# Reading a nanobody interface on CyaY

A tryptophan sits on the β-sheet of CyaY, an iron-sulfur cluster assembly protein from Sutterellaceae, in the middle of the surface that this nanobody is modelled to cover. All structures and binding outcomes here come from computational prediction, and none is measured.

Target sequence: MNQTLFIEKAEALLRKVEDSDALSMADADRSGNVLTIEFDSGEQIVINIQTPTEQVWLASRVTGGFHFSWDGEAWKDSDGEDFWSVLGRAASQLSGETVTFE

Starting nanobody: EVQLVESGGGVVQPGGSLRLSCAASGFTLSDYDLSWVRQAPGKGPEWVSSILYIFGFPMYADSVKGRFTISRDNSKNTLYLQMNSLRPEDTALYYCAKDTGDYEDAIRSSQGTLVTVSS

Backbone model:
């Protein structure tokens, strides 16, 4: 994947997260390549665009760190975990509510 | 002046261990995302590991996960890479980078430290 296409896909992903109704219980804040999702507890999920590796990174206290690559259809880590599944798991644990994405 | 100086490389047999150091000057190391990048002869830069500024969370390339450990010592302004269970494919020049935006700039700015894994 060329770097321009990667950036377009990664930016689209972060915008989709920012605009998601499923995260209405949290505050999303975007600064450059970093999207921070903060819950009432003060706990955070950090999502970061990593251009040199062509990856999107996700980190939280409850999940640790993941790195996702675009496989032509979805953002997947090396174990085949989907970005949205990991995000939903992290948000569910940090909010105390069931968070799922479509 | 911002400088990153790598050290700790050497020649080891497969299965051996090394600890790399990256001494930082001209900036406070804990304020930035920091990375280890390696380059084997004739190949482009390969990301190895990062430690994120915001939470200090370590990130690892799949090829090194479970074998390498990134850490930092803020009192010495130094980044470390503990490399265990070394394999011949880990042979490369290793560089540390401030911020993750341009690994080529890190490679141009320092000599790196050479790790050779050979029987």
């Amino acid at each position: 994947m060329n770097q321009t296409l990667f950036i377009e896909k990664a930016e689209a992903l972060l915008r989709k997260v920012e605009d998601s109704d499923a995260l209405s219980m949290a505050d999303a804040d975007r600064s450059g390549n970093v999207l921070t999702i903060e819950f009432d507890s003060g706990e955070q999920i950090v999502i970061n665009i990593q251009t040199p590796t062509e990856q999107v990174w996700l980190a939280s206290r409850v999940t640790g760190g993941f790195h996702f690559s675009w496989d032509g259809e979805a953002w997947k880590d090396s174990d085949g975990e989907d970005f949205w599944s990991v995000l939903g798991r992290a948000a569910s644990q940090l909010s105390g509510e069931t968070v799922t994405f479509e | 002046e911002v400088q990153l100086v790598e050290s700790g490389g050497g020649v080891v047999q497969p299965g051996g261990s090394l600890r790399l150091s990256c001494a930082a000057s001209g900036f406070t190391l804990s304020d930035y995302d920091l990375s280890w990048v390696r380059q084997a002869p004739g190949k482009g830069p390969e990301w190895v590991s990062s430690i994120l500024y915001i939470f200090g969370f370590p990130m690892y390339a799949d090829s090194v996960k479970g074998r390498f450990t990134i850490s930092r010592d803020n009192s010495k302004n130094t980044l470390y890479l503990q490399m265990n269970s070394l394999r011949p494919e880990d042979t490369a020049l290793y560089y540390c980078a401030k911020d993750t935006g341009d690994y080529e700039d890190a490679i141009r700015s320092s000599q790196g430290t050479l790790v050779t894994v050979s029987s």

Numbering runs sequentially along each chain, without an antibody scheme. The tryptophan is target Trp57, and binder Trp47, Ser50, Leu52 and Met59 gather around it. The binder's CDR2 loop extends over the neighbouring strands, while CDR3 reaches target Gln50 and Pro52. Each trial makes one replacement in the baseline, meaning the best design so far.

## Trial 1: p.Leu52Phe

The model suggests that p.Leu52Phe severely hinders recognition of the target. In the baseline, Leu52 of CDR2 rests against target Trp57; with phenylalanine there, the nanobody cannot be placed reliably. Both side chains are hydrophobic, so the likely problem is shape, with a rigid ring too large for the space beside the indole. Leu52 stays.

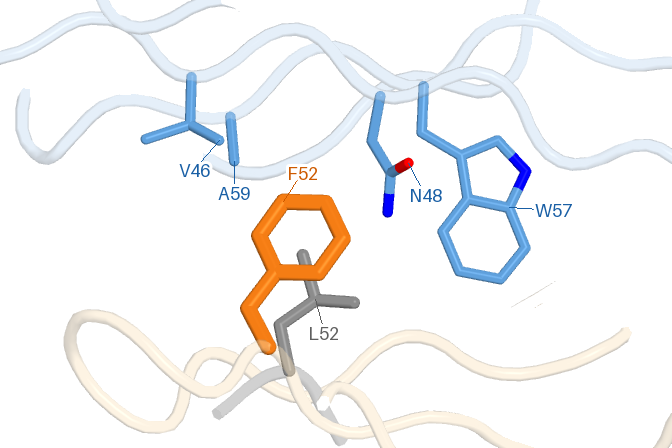
The p.Leu52Phe site, with the old side chain in gray, the new one in orange, and target Val46, Asn48, Trp57 and Ala59 in blue. These views use one predicted model apiece and draw its polar contacts as dashes; the text goes by what most predictions agree on, which may be fewer bonds.

## Trial 2: p.Ile107Val

Basically, p.Ile107Val moves predicted binding neither up nor down. The position lies at the far end of CDR3, where neither side chain keeps a consistent contact with CyaY, so trimming a carbon presumably goes unnoticed at the interface. The baseline keeps Ile107.

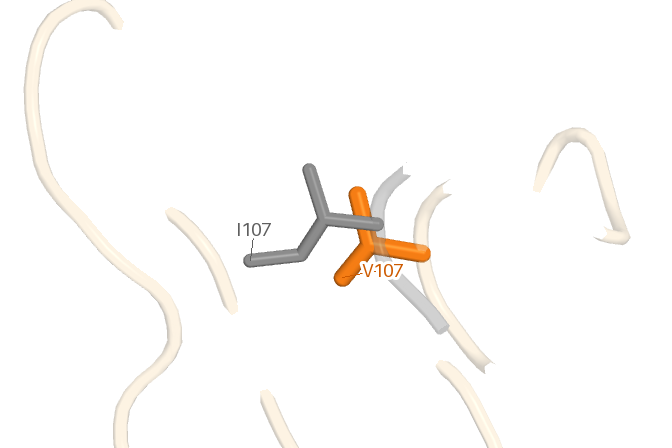
The p.Ile107Val site, with no target residue near enough to draw.

## Trial 3: p.Met59Val

With p.Met59Val introduced, the computed affinity falls sharply. Binder Met59, on the strand leaving the CDR2 turn, lies across target Trp57, Gly65, Phe66 and His67. The valine variant yields no trustworthy complex. A short, branched side chain probably cannot span the surface that a long, flexible methionine covers, and the replacement is dropped.

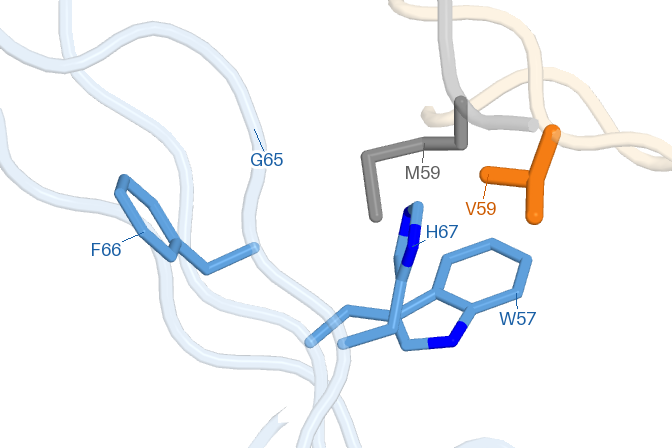
The p.Met59Val replacement beside target Trp57, Gly65, Phe66 and His67.

## Trial 4: p.Phe57Val

The p.Phe57Val variant is predicted to bind much more strongly. Phe57 in the binder's CDR2 touches target Ala59 and Ser60, whereas valine keeps Ala59 and trades Ser60 for Gly64. These small target residues leave the surface close to the backbone, and a compact side chain may settle there more easily than a phenyl ring. Val57 enters the baseline.

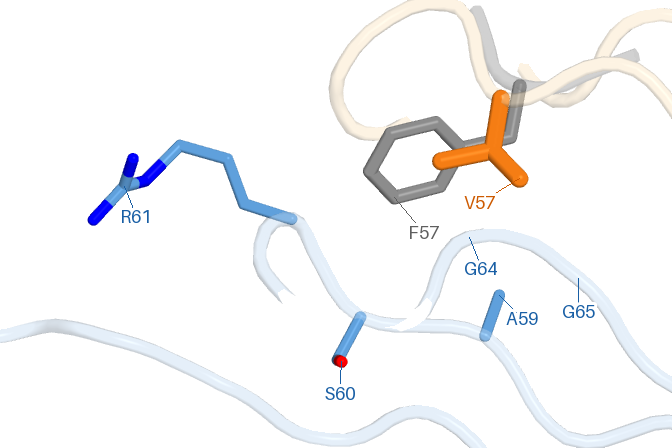
The p.Phe57Val replacement with target Ala59, Ser60, Arg61, Gly64 and Gly65.

## Trial 5: p.Leu34Met

Following p.Leu34Met, the nanobody is expected to bind about as tightly as the baseline. This position beside CDR1 normally points into the antibody core, and neither residue engages the target persistently. Elsewhere, binder Phe55 loses its contact with target Gln44, at no evident cost. Leu34 is retained.

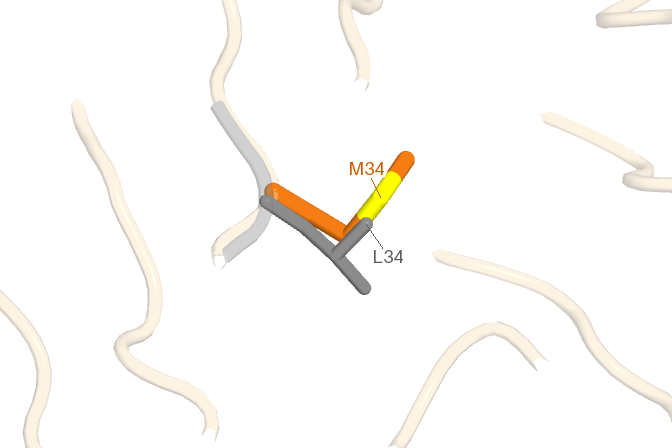
The p.Leu34Met site, with no target residue within drawing distance.

## Trial 6: p.Phe55Val

Against the baseline, p.Phe55Val wins on predicted binding by a wide margin. At the tip of CDR2, Phe55 leans on target Gln44 and Arg61, both polar. Valine keeps Gln44 and meets Val46 and Ala59 instead of the arginine, while binder Val57 regains target Ser60. My reading is that the smaller side chain lets the loop seat itself on the nonpolar part of the sheet. The baseline now carries p.Phe55Val/p.Phe57Val.

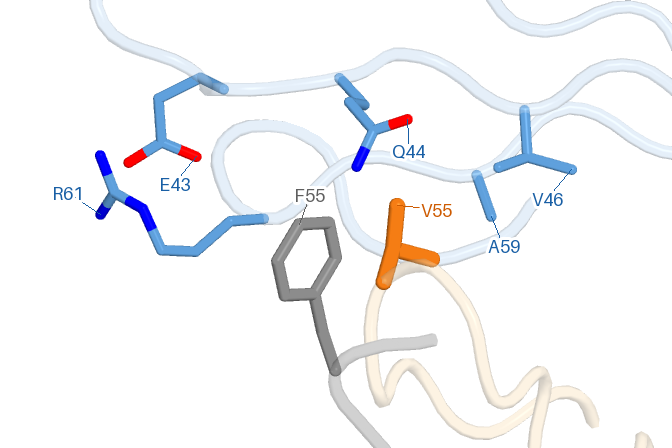
The p.Phe55Val replacement among target Glu43, Gln44, Val46, Ala59 and Arg61.

## Trial 7: p.Val55Thr

The model suggests that p.Val55Thr greatly impairs recognition. Threonine holds on to target Val46 but gives up Gln44 and Ala59, and binder Val57 slips off target Ser60. Because threonine is nearly the same shape as valine, this points to polarity: a hydroxyl in place of a methyl is costly to bury without a hydrogen-bond partner. Val55 stays.

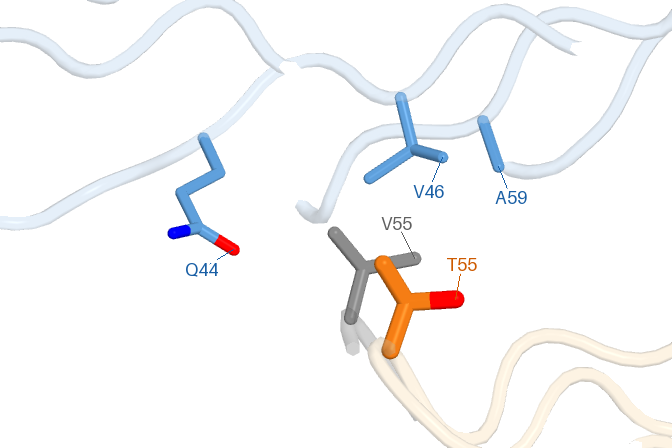
The p.Val55Thr replacement facing target Gln44, Val46 and Ala59.

## Trial 8: p.Ile54Val

Put simply, p.Ile54Val pushes predicted binding downward. Either residue at this CDR2 position touches target Val46, so the contacts alone do not explain the loss. Isoleucine's extra carbon may just fill the gap over the sheet more completely. The baseline keeps Ile54.

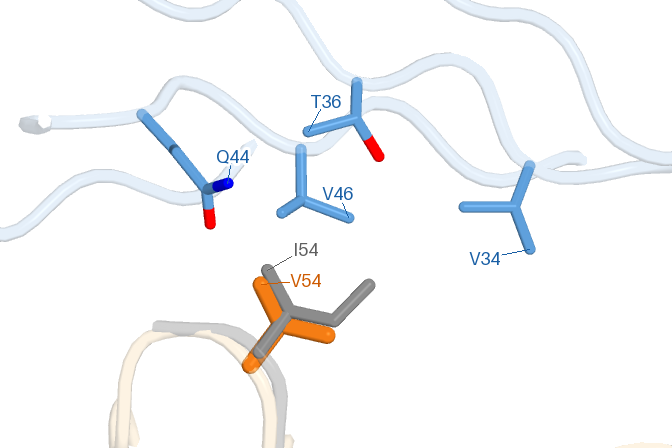
The p.Ile54Val replacement near target Val34, Thr36, Gln44 and Val46.

## Trial 9: p.Val55Leu

With p.Val55Leu in place, the modelled affinity falls. Leucine still reaches target Val46 and Ala59, but exchanges Gln44 for Ser60, which binder Val57 then no longer touches. The longer side chain seems to intrude on its neighbour's space. Taken with phenylalanine and threonine, this suggests that position 55 needs to be both compact and nonpolar, and valine remains.

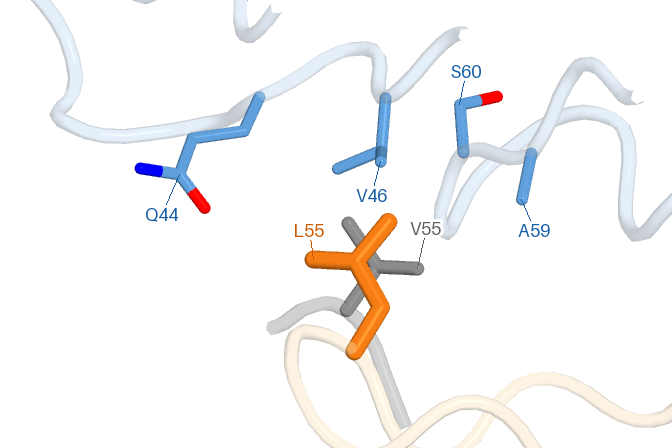
The p.Val55Leu replacement with target Gln44, Val46, Ala59 and Ser60.

## Trial 10: p.Met59Tyr

The p.Met59Tyr variant is predicted to bind far less strongly. Methionine's fit along target Trp57 and the Gly65 to His67 stretch gives way to a complex too uncertain to interpret. Tyrosine has the reach that valine lacks, so length is apparently not enough; the site may need a slender chain that can bend to its contour. Met59 is kept.

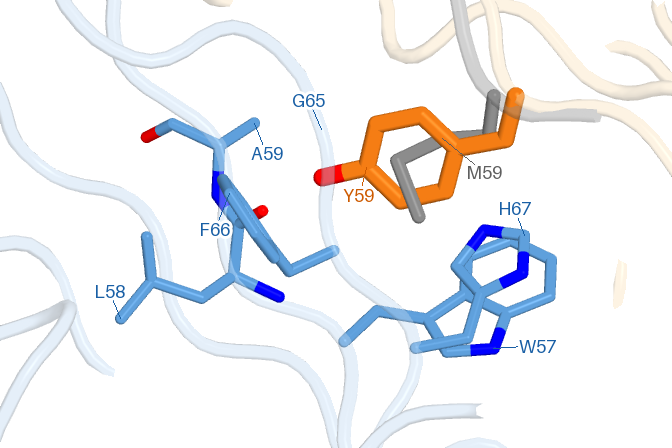
The p.Met59Tyr replacement beside target Trp57, Leu58, Ala59, Gly65, Phe66 and His67.

## Trial 11: p.Tyr103Leu

Following p.Tyr103Leu, the binder is expected to hold the target about as tightly as before. Tyr103 in CDR3 lies against target Pro52, in a helical segment, and leucine makes the same contact. Nonpolar surface appears to be sufficient here, with no special need for the ring or its hydroxyl. With nothing gained, Tyr103 stays.

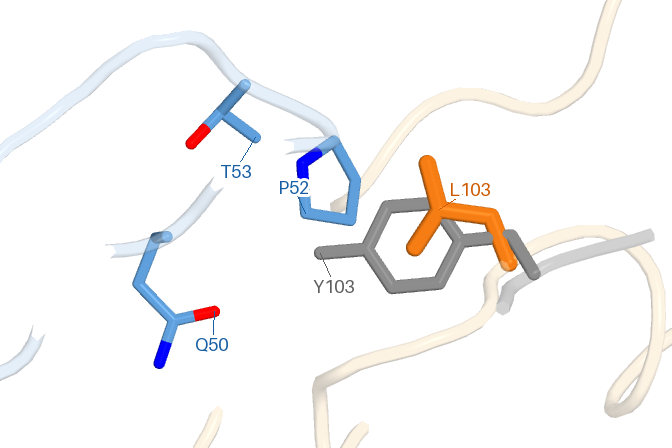
The p.Tyr103Leu replacement next to target Gln50, Pro52 and Thr53.

## Trial 12: p.Ser50Val

Against the baseline, p.Ser50Val loses on computed binding. Ser50, at the foot of CDR2, touches target Trp57, and so does valine. The differences lie farther along the loop, where binder Ile54 picks up target Thr36 and binder Val57 loses target Ser60. Added bulk or the missing hydroxyl may be shifting how CDR2 sits. The replacement is not carried forward.

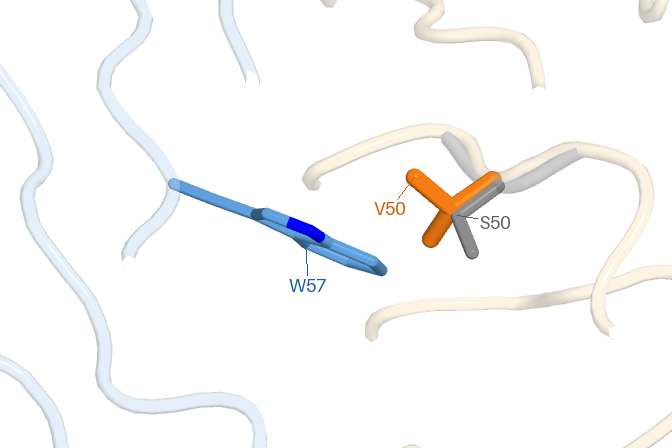
The p.Ser50Val replacement beside target Trp57.

## Trial 13: p.Ser50Phe

The model suggests that p.Ser50Phe badly disrupts recognition. Where serine tucks in beside target Trp57, phenylalanine leaves the nanobody without a dependable docking position. Binder Trp47, Leu52 and Met59 already surround that indole, and there is probably no room for another ring. Ser50 remains.

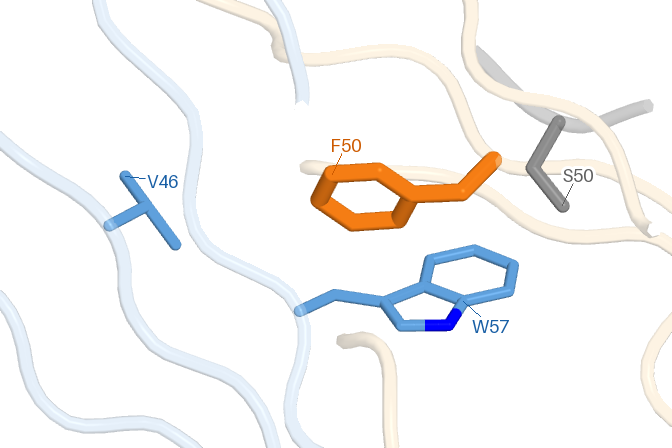
The p.Ser50Phe replacement with target Val46 and Trp57.

## Trial 14: p.Asp33Lys

In short, p.Asp33Lys drives predicted binding steeply downward. Asp33 in CDR1 only grazes target Asn48, yet the lysine variant has no credible bound arrangement. So light a contact does not account for the effect. The reversed charge or the longer side chain could be responsible, and this trial cannot separate them. Asp33 is kept.

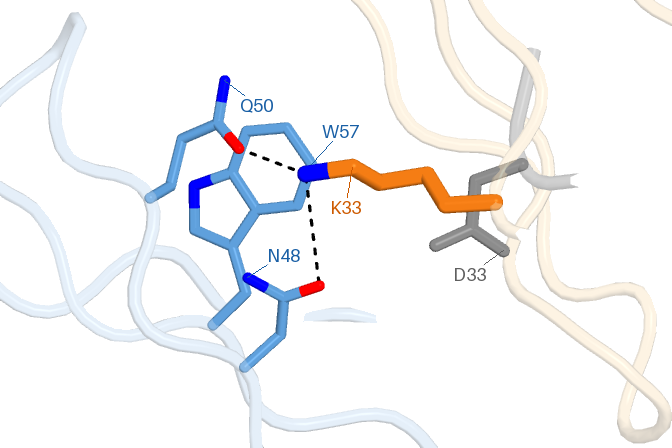
The p.Asp33Lys replacement near target Asn48, Gln50 and Trp57.

## Trial 15: p.Ser50Thr

With p.Ser50Thr introduced, the predicted affinity holds about steady. Threonine touches target Trp57 as serine does, and the other contacts are unchanged. Since it is about the size of valine but keeps a hydroxyl, the earlier loss with valine more likely reflects polarity than bulk. The baseline continues with Ser50.

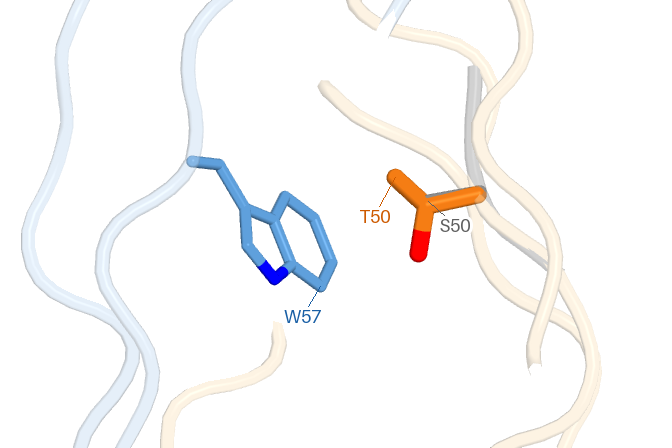
The p.Ser50Thr replacement beside target Trp57.

## Trial 16: p.Leu52Asp

The p.Leu52Asp variant is expected to bind far more weakly. Leucine offers target Trp57 a hydrocarbon surface, and with aspartate the model finds no convincing way to dock the binder. Burying a carboxylate there would probably strip it of water with little in return. Alongside the phenylalanine result, this suggests that both shape and hydrophobicity matter. Leu52 stays.

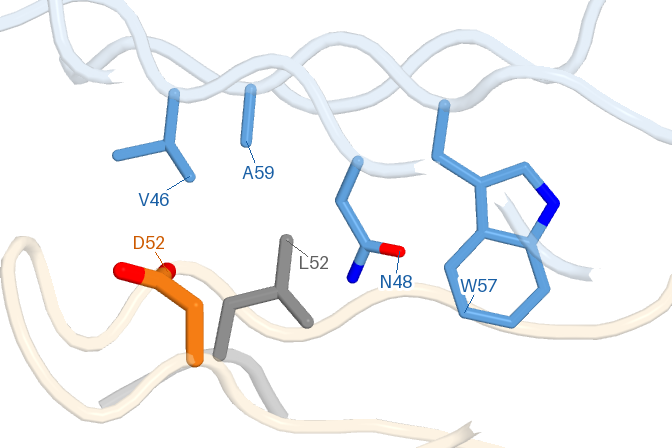
The p.Leu52Asp replacement among target Val46, Asn48, Trp57 and Ala59.

## What CyaY asks of a binder

The best design overall is p.Phe55Val/p.Phe57Val. Its interface is modelled with confidence, and it is predicted to bind far better than the starting nanobody.

Final sequence: EVQLVESGGGVVQPGGSLRLSCAASGFTLSDYDLSWVRQAPGKGPEWVSSILYIVGVPMYADSVKGRFTISRDNSKNTLYLQMNSLRPEDTALYYCAKDTGDYEDAIRSSQGTLVTVSS

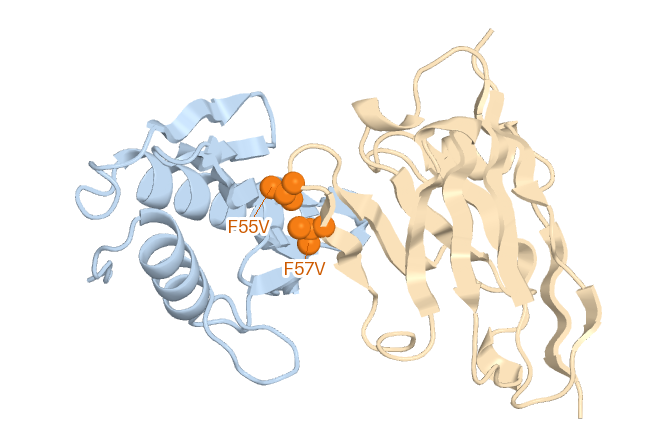
The whole final complex, with CyaY in pale blue, the nanobody in pale orange and the side chains of p.Phe55Val/p.Phe57Val as orange spheres.

The predictions favor a close-fitting collar around target Trp57. On the binder, that means leucine at 52, flexible methionine at 59, and a small hydroxyl-bearing residue, serine or threonine, at 50. An aromatic ring at any of these positions is strongly disfavored, as are aspartate at 52 and valine at 59.

Over the adjoining sheet, around target Val46 and Ala59, they favor β-branched aliphatic side chains: binder Ile54, Val55 and Val57. The gains come from exchanging rings for valines at 55 and 57. Smaller is not always better, however, since shortening Ile54 costs predicted affinity. Lengthening Val55 or making it polar does too.

Binder Trp47 contacts target Thr53, Trp57 and His67, and hydrogen bonds link binder Tyr60 to target His67 through the backbone, binder Asp62 to target Ser78, and binder Thr100 to target Gln50. No trial varies these residues, so their individual worth is unknown. Binder position 103 accepts tyrosine or leucine, and conservative changes at 34 and 107 make little difference. Overall, the predictions favor keeping the collar intact, keeping the CDR2 tip compact and nonpolar, and avoiding lysine in place of binder Asp33.